The target is a bacterial glyoxalase.

Target sequence: MSIIGMNHAVLYVRDARVHKDFYSRVLGFTTNIEDSNGQFVFMRAPNSSNHHDVAFFSVGGHASPSTAGRQSVGLYHIAWEVETLAELEETKKTLEREGCLVGASDHGVNKSLYAVDPDGIEFEVMWLTPEKFWGDSETSAVIEPLDLEGEIEKFGRDLKGGS

Starting binder: MSDEEIDEKARRAAKKISEILGVSEEIVERILKKMLKNRFSDNPRTLAQSLVYVLSKLFPEAGGGYGYLSPEEREELRRRVEEAIKAA

In silico complex, binder last:
Amino acid sequence: MSIIGMNHAVLYVRDARVHKDFYSRVLGFTTNIEDSNGQFVFMRAPNSSNHHDVAFFSVGGHASPSTAGRQSVGLYHIAWEVETLAELEETKKTLEREGCLVGASDHGVNKSLYAVDPDGIEFEVMWLTPEKFWGDSETSAVIEPLDLEGEIEKFGRDLKGGS
Amino acid sequence: MSDEEIDEKARRAAKKISEILGVSEEIVERILKKMLKNRFSDNPRTLAQSLVYVLSKLFPEAGGGYGYLSPEEREELRRRVEEAIKAA
Repeated sequence: MSIIGMNHAVLYVRDARVHKDFYSRVLGFTTNIEDSNGQFVFMRAPNSSNHHDVAFFSVGGHASPSTAGRQSVGLYHIAWEVETLAELEETKKTLEREGCLVGASDHGVNKSLYAVDPDGIEFEVMWLTPEKFWGDSETSAVIEPLDLEGEIEKFGRDLKGGS
Repeated sequence: MSDEEIDEKARRAAKKISEILGVSEEIVERILKKMLKNRFSDNPRTLAQSLVYVLSKLFPEAGGGYGYLSPEEREELRRRVEEAIKAA
């Protein structure tokens, strides 16, 4: 098997600088490369060892919104991962304060927040439940309301997610 | 709010929300009750948005087919659900 994972996403957006400000202020991303004329920005997630995890290319303020999901195929959302439930809780507070939080759900294998970026493209921030706790959720679609306080009581604030 | 007050609020809101979304009253009540007891949000706008989002994942037909709604139609749905929660 040659592919070892997803490396990064690249988005066409109305203004790359707007998304730079959003991702840095809201999600803590840092800028690696920024075009001097605002045509593109390359960014790295907090604590990532990748060169860049996301990039934004400007197409202008008149660009049409995405139609994905209504009668068109396209990207539904990008998911970003946090290490701990404490970080997920802080993210929830930030997304709510910014007015961009649109949902939250518990899938068993992950605990998820859903939000929209400045152009209305959906993204997810999630904590991956350690694999030893997946149980039946590994092979079943699970969708329940997120009980974030309950998850913190169950697993603790600092338990690192993942397998 | 006491557990009894939460239960009653969820029961009252679920009647109207079931009419709005076309999801059974029992399912709406169960999920809204969980969200209120979990203290998901004190903000009725956020609570309504998240309730519509979860129910739409569970029932793609909710609100006449949530995935087919325009952003404006989705906002109207959220607003109607928010009003139902506040009125209960």

Every structure and binding effect here is computed, and only experiments could confirm them.

## Step 1: R74→K

We begin with R74→K in the binder's fourth helix, where the arginine has no lasting contact with the target. With it in place, the binder is predicted to outbind its parent, the starting design. The lysine makes no lasting contact either. Binder Q49 gains a hydrogen bond to the backbone of target V102, but the contacts don't explain how. We keep K74.

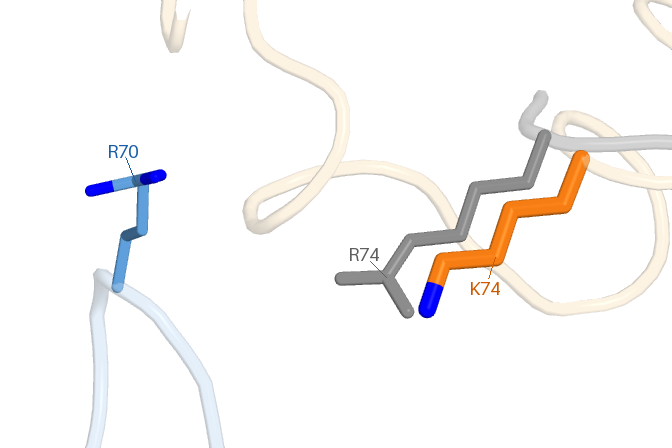
R74→K near target R70, with the old side chain gray, the new one orange and target residues blue. In every panel, a dashed line is a polar contact in that particular model; the discussion ignores those that don't recur across predictions.

## Step 2: N38→I

In helix 2, binder N38 rests against target D147. If we make N38→I, the binder is expected to bind about as strongly. Isoleucine lies against the same aspartate, so a polar side chain seems unnecessary here. Q49's new hydrogen bond disappears, as does binder F40's packing with target K92, at no evident cost. The parent stays.

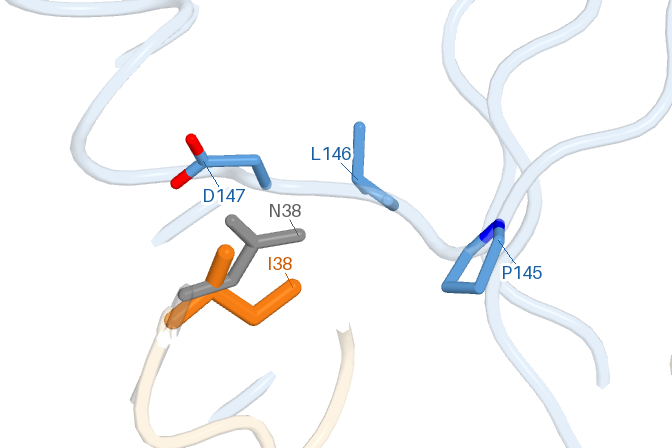
N38→I beside target P145, L146 and D147.

## Step 3: F40→L

Binder loop residue F40 lies against target K92 and A104, and its backbone hydrogen-bonds to K92. The F40→L variant is predicted to bind far less avidly than the parent. It settles into no reliable arrangement on the target, so we can only guess that the smaller side chain leaves the loop poorly anchored. We drop it.

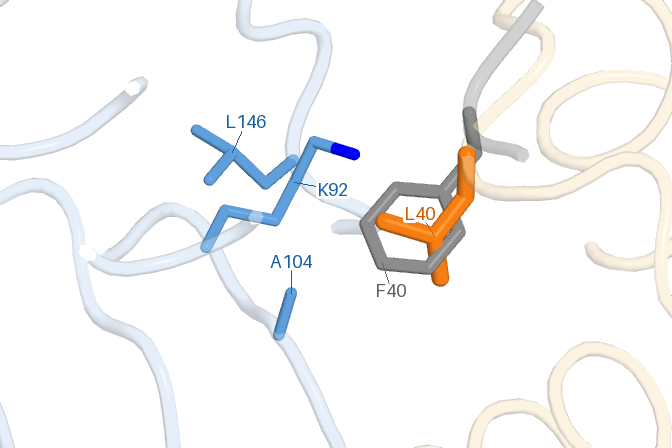
F40→L with target K92, A104 and L146.

## Step 4: N38→I + F40→L

Now take N38→I + F40→L, replacing both the asparagine on target D147 and the ring on K92 and A104. Compared with the parent, this binder shows a gain in predicted affinity. I38 and L40 both reach target P145, and L40 retains the backbone bond to K92, although binder T46 and Q49 lose their hydrogen bonds to target E96 and V102. Neither mutation helped alone, so they probably fit around the proline as a hydrophobic pair. Both go forward.

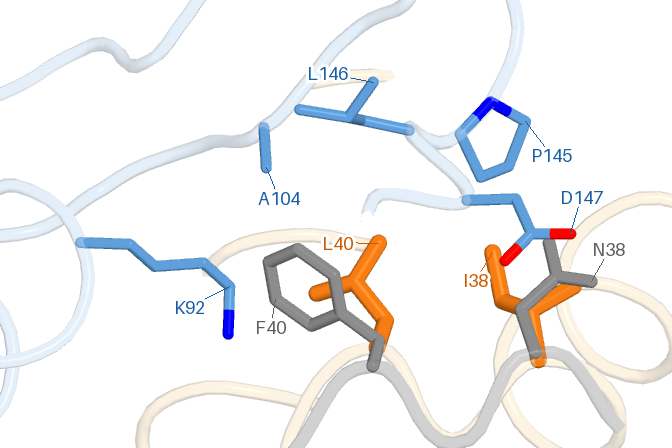
N38→I + F40→L among target K92, A104, P145, L146 and D147.

## Step 5: G67→D

G67, in a binder loop, only grazes target R70. I'd call G67→D a heavy loser for predicted binding. You might hope for a salt bridge, but the aspartate merely brushes target G69 and R70. Perhaps the loop needs a backbone shape that glycine adopts more easily. We keep the glycine.

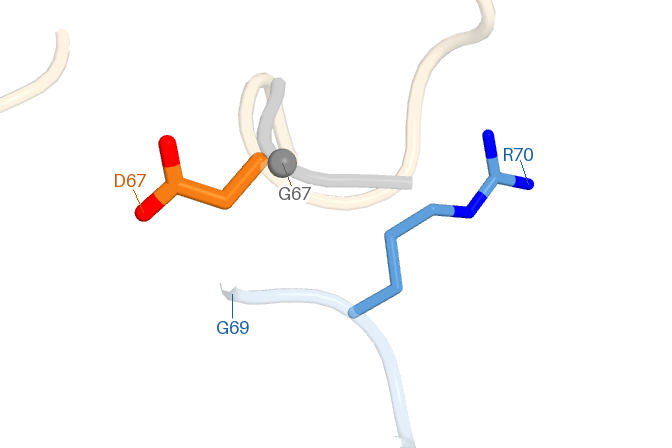
G67→D next to target G69 and R70.

## Step 6: Y68→Q

Next door, Y68→Q replaces a binder ring that leans on target R70 and Q71. With glutamine in place, the modelled binder appears to match the parent. It holds on to R70 and lets go of Q71, suggesting that the ring's extra contact adds little. The parent is unchanged.

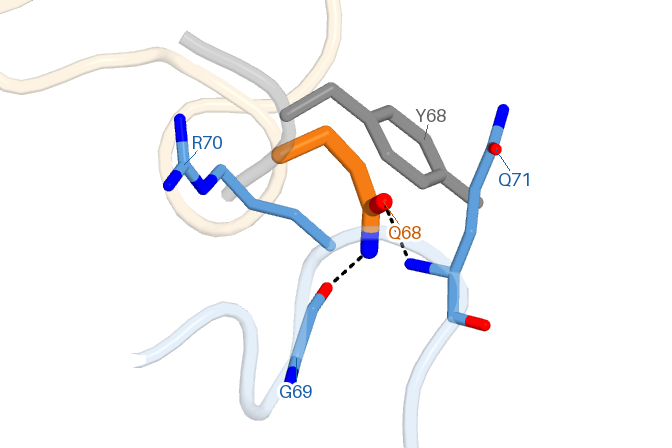
Y68→Q with target G69, R70 and Q71.

## Step 7: G67→L

We return to the glycine skimming target R70. If we make G67→L, the binder is predicted to bind much less strongly. Leucine just grazes target Y76, and binder Y68 comes off Q71. A charged and a hydrophobic replacement have both fared badly, which points to a need for glycine's flexibility or small size. G67 stays.

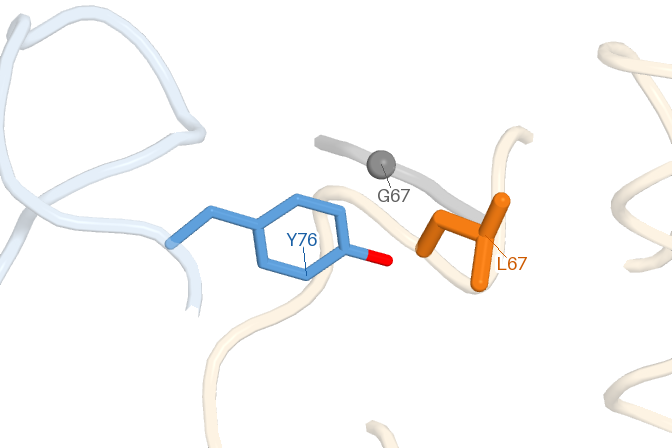
G67→L near target Y76, with the old binder overlaid on the new pose.

## Step 8: K57→N

In helix 3, binder K57 hydrogen-bonds to target Y114. The K57→N variant is expected to bind far less avidly than the parent. Asparagine makes only glancing contact with target Y76 and I143, and binder Y53 slips off G103, though T46 picks up L101. The shorter side chain probably cannot reach Y114. We retain the lysine.

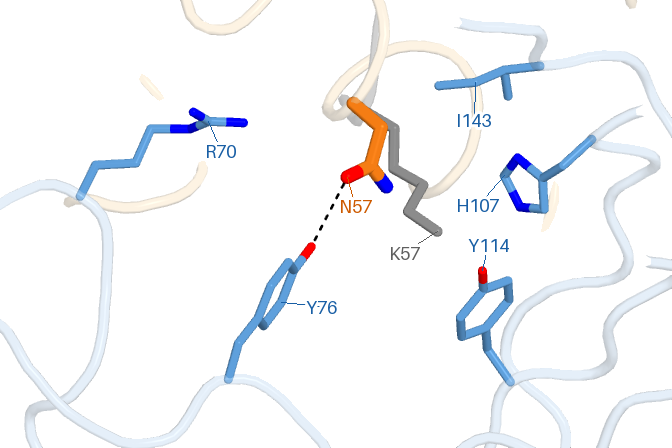
K57→N amid target R70, Y76, H107, Y114 and I143.

## Step 9: K74→R + K86→A

K74→R + K86→A changes two lysines in the binder's fourth helix, neither in steady contact with the target. Against the parent, this binder shows essentially no change in computed affinity. The new residues also stay clear of the target. Since this undoes step 1, I'd be cautious about calling lysine special at 74, though the second mutation clouds the comparison. The parent stands.

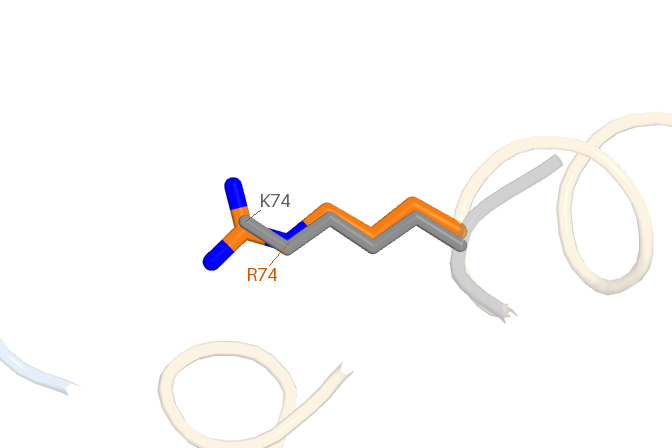
K74→R, with no target residue close enough to draw.

## Step 10: Y53→L

Binder Y53, in helix 3, lies across the target's strand residues V102, G103, Y114 and E122, and hydrogen-bonds to E122. I'd call Y53→L a major loser for modelled binding. Leucine keeps only V102, and a new contact between binder T46 and target L101 doesn't compensate. This flat patch likely needs a broad ring with a polar tip. Y53 stays.

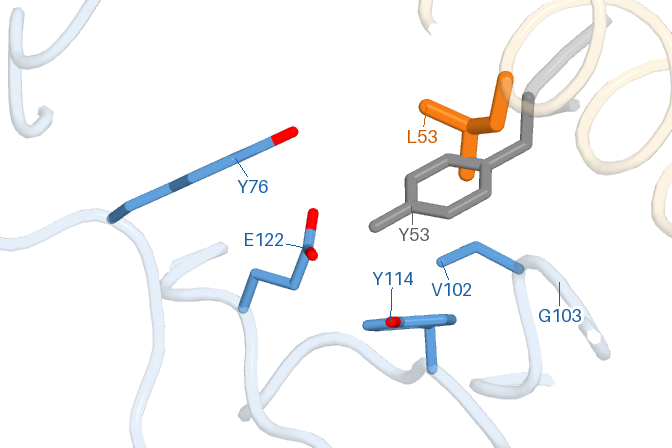
Y53→L with target Y76, V102, G103, Y114 and E122.

## Step 11: S41→V

Binder loop residue S41 hydrogen-bonds to E96, on a target helix. With S41→V in place, the binder is predicted to underperform the parent badly. Valine hardly touches target K92, E96 and L101. Trading a hydroxyl for a branched hydrocarbon presumably deprives the carboxylate of a useful partner. We keep the serine.

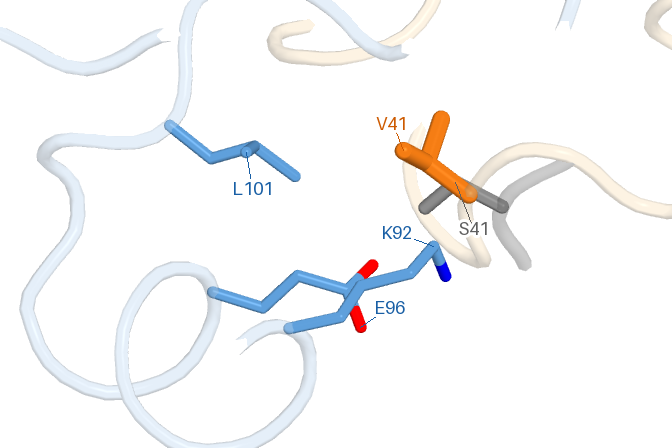
S41→V beside target K92, E96 and L101.

## Step 12: S56→E

S56, in the binder's third helix, has no persistent target contact. If we make S56→E, the binder is expected to bind much more weakly. The glutamate only brushes target Y76. An unpaired charge at the interface's edge may be costly, but the contacts don't account for so large a drop. We discard it.

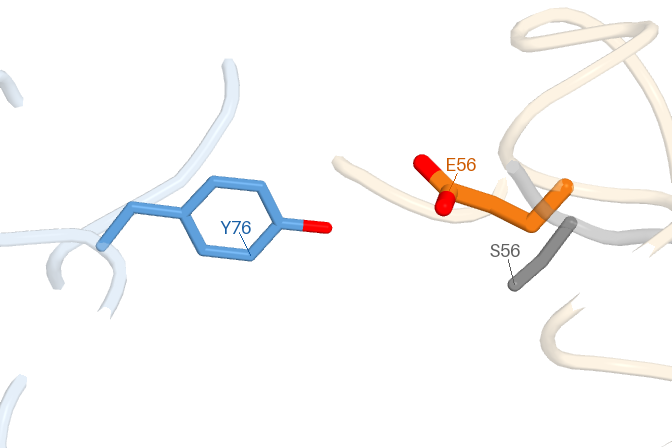
S56→E near target Y76.

## Step 13: V54→L

Binder V54, also in helix 3, scarcely reaches target S105 and I143. The V54→L variant is predicted to bind more avidly than the parent. Leucine nestles against target I143, E144 and P145, and binder T46 recovers its hydrogen bond to E96. The extra carbon seems to close a gap against this target loop. This becomes the parent.

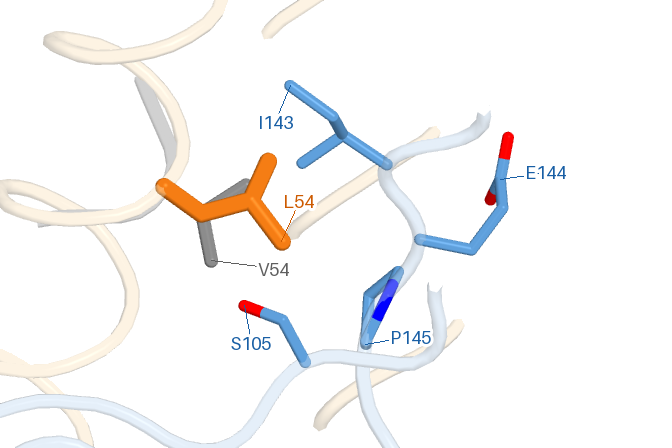
V54→L with target S105, I143, E144 and P145.

## Step 14: I38→K + T46→K

Binder I38 sits on target P145 and D147, while T46, in helix 3, touches and hydrogen-bonds to E96. Relative to the parent, I38→K + T46→K shows a loss of predicted affinity. The lysines do form salt bridges, K38 with D147 and K46 with E96. But binder positions 31 and 38 leave P145, L40 loses A104 and its bond to K92, and binder D42 ends up near the like-charged E96. The exposed salt bridges probably cannot repay that, though we can't blame either mutation alone. Neither is kept.

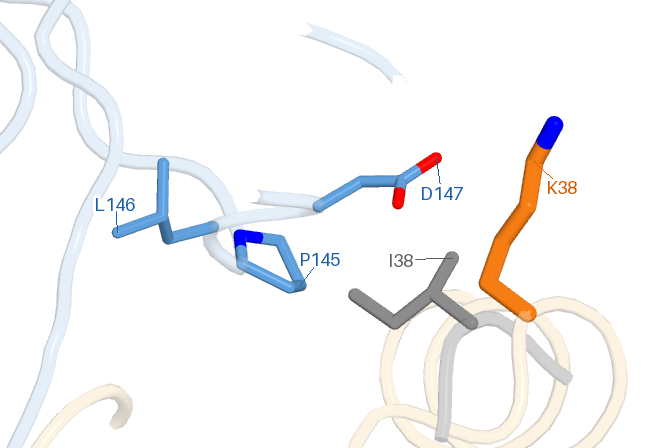
I38→K beside target P145, L146 and D147.

## Step 15: F59→N + G65→Y

F59→N + G65→Y alters two binder loop residues with no steady hold on the target. I'd call the pair neutral for predicted binding. Neither replacement finds a lasting contact, which probably explains the tolerance. We stay with the parent.

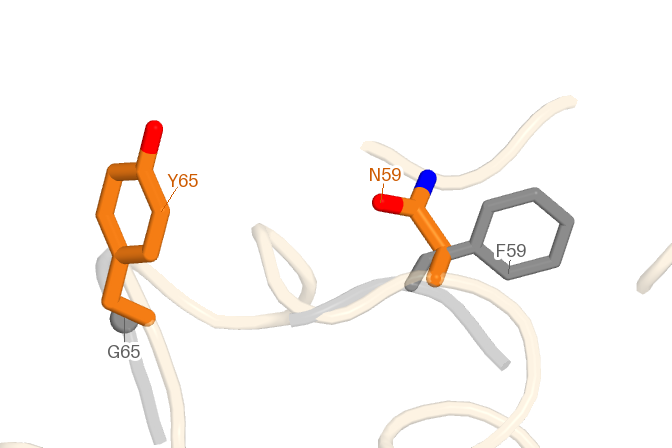
F59→N + G65→Y, with no target residue near enough to show.

## Step 16: R45→K

Binder R45, in helix 3, makes no sustained target contact. With R45→K in place, the binder appears to match the parent's computed affinity. Lysine preserves the charge and also stays off the target. Neighbouring T46 loses its contact with target E96, hydrogen bond included, so that interaction looks dispensable. We keep R45.

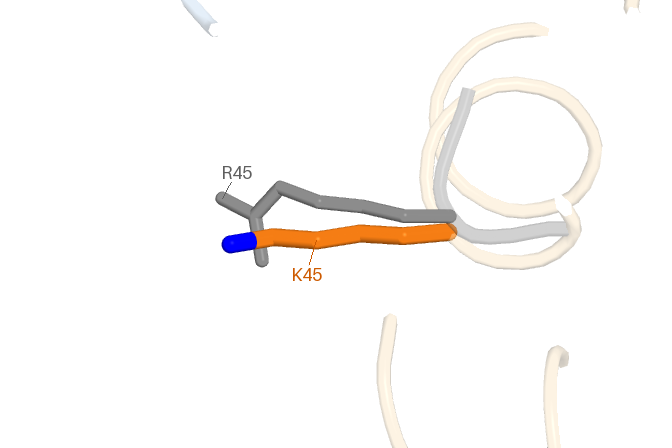
R45→K, with no target residue within drawing range.

## Step 17: S50→W

Binder S50, in helix 3, lightly touches target V102, G103 and A104. If we make S50→W, the binder is predicted to bind far less strongly. Tryptophan presses against target K92, L101, G103 and A104, and binder Q49 and K57 gain contacts too. However, binder L40 loses A104, P145 and its backbone bond to K92. The bulky ring probably pushes that loop out of place. S50 stays.

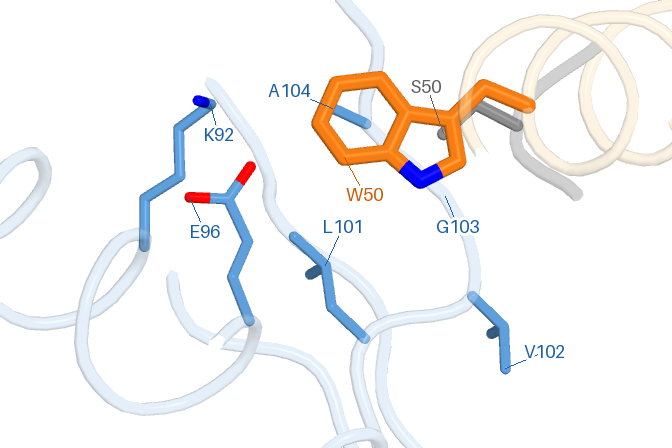
S50→W among target K92, E96, L101, V102, G103 and A104.

## What the target wants

The best design is the one from step 13, carrying N38→I + F40→L + V54→L + R74→K. It is predicted to bind far better than the starting binder, with a confidently modelled interface.

Final binder: MSDEEIDEKARRAAKKISEILGVSEEIVERILKKMLKIRLSDNPRTLAQSLVYLLSKLFPEAGGGYGYLSPEEKEELRRRVEEAIKAA

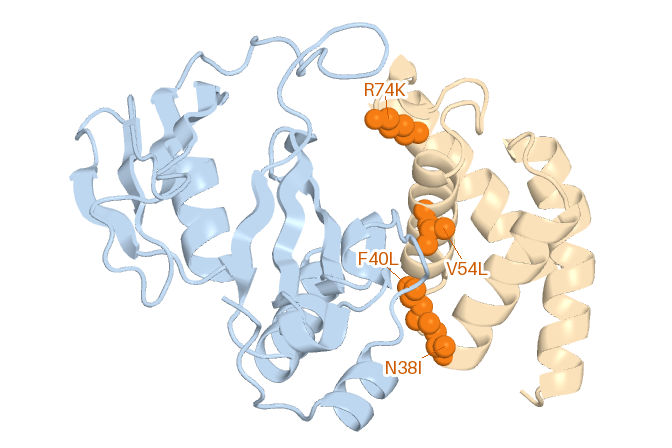
The final complex, with the target pale blue, the binder pale orange and the mutated side chains as orange spheres.

The predictions favor hydrophobic side chains around the target loop from I143 to D147. Binder I31, M35, I38, L40 and L54 gather on P145, with I38 and L40 helping only as a pair, while L54 and L58 cover I143. Binder R30 and K34 form salt bridges with target E144, though neither was varied.

On the target's strands, they favor tyrosine at binder position 53, reaching E122, and a long hydrogen-bond donor at 57 for Y114. Target E96 is best met by a small hydroxyl at 41, and K92 by the backbone at 40. Position 68 accepts either tyrosine or glutamine against target R70.

They argue against replacing binder G67, putting bulk at 50 or glutamate at 56, and buying salt bridges at the expense of the packing around target P145 and binder L40.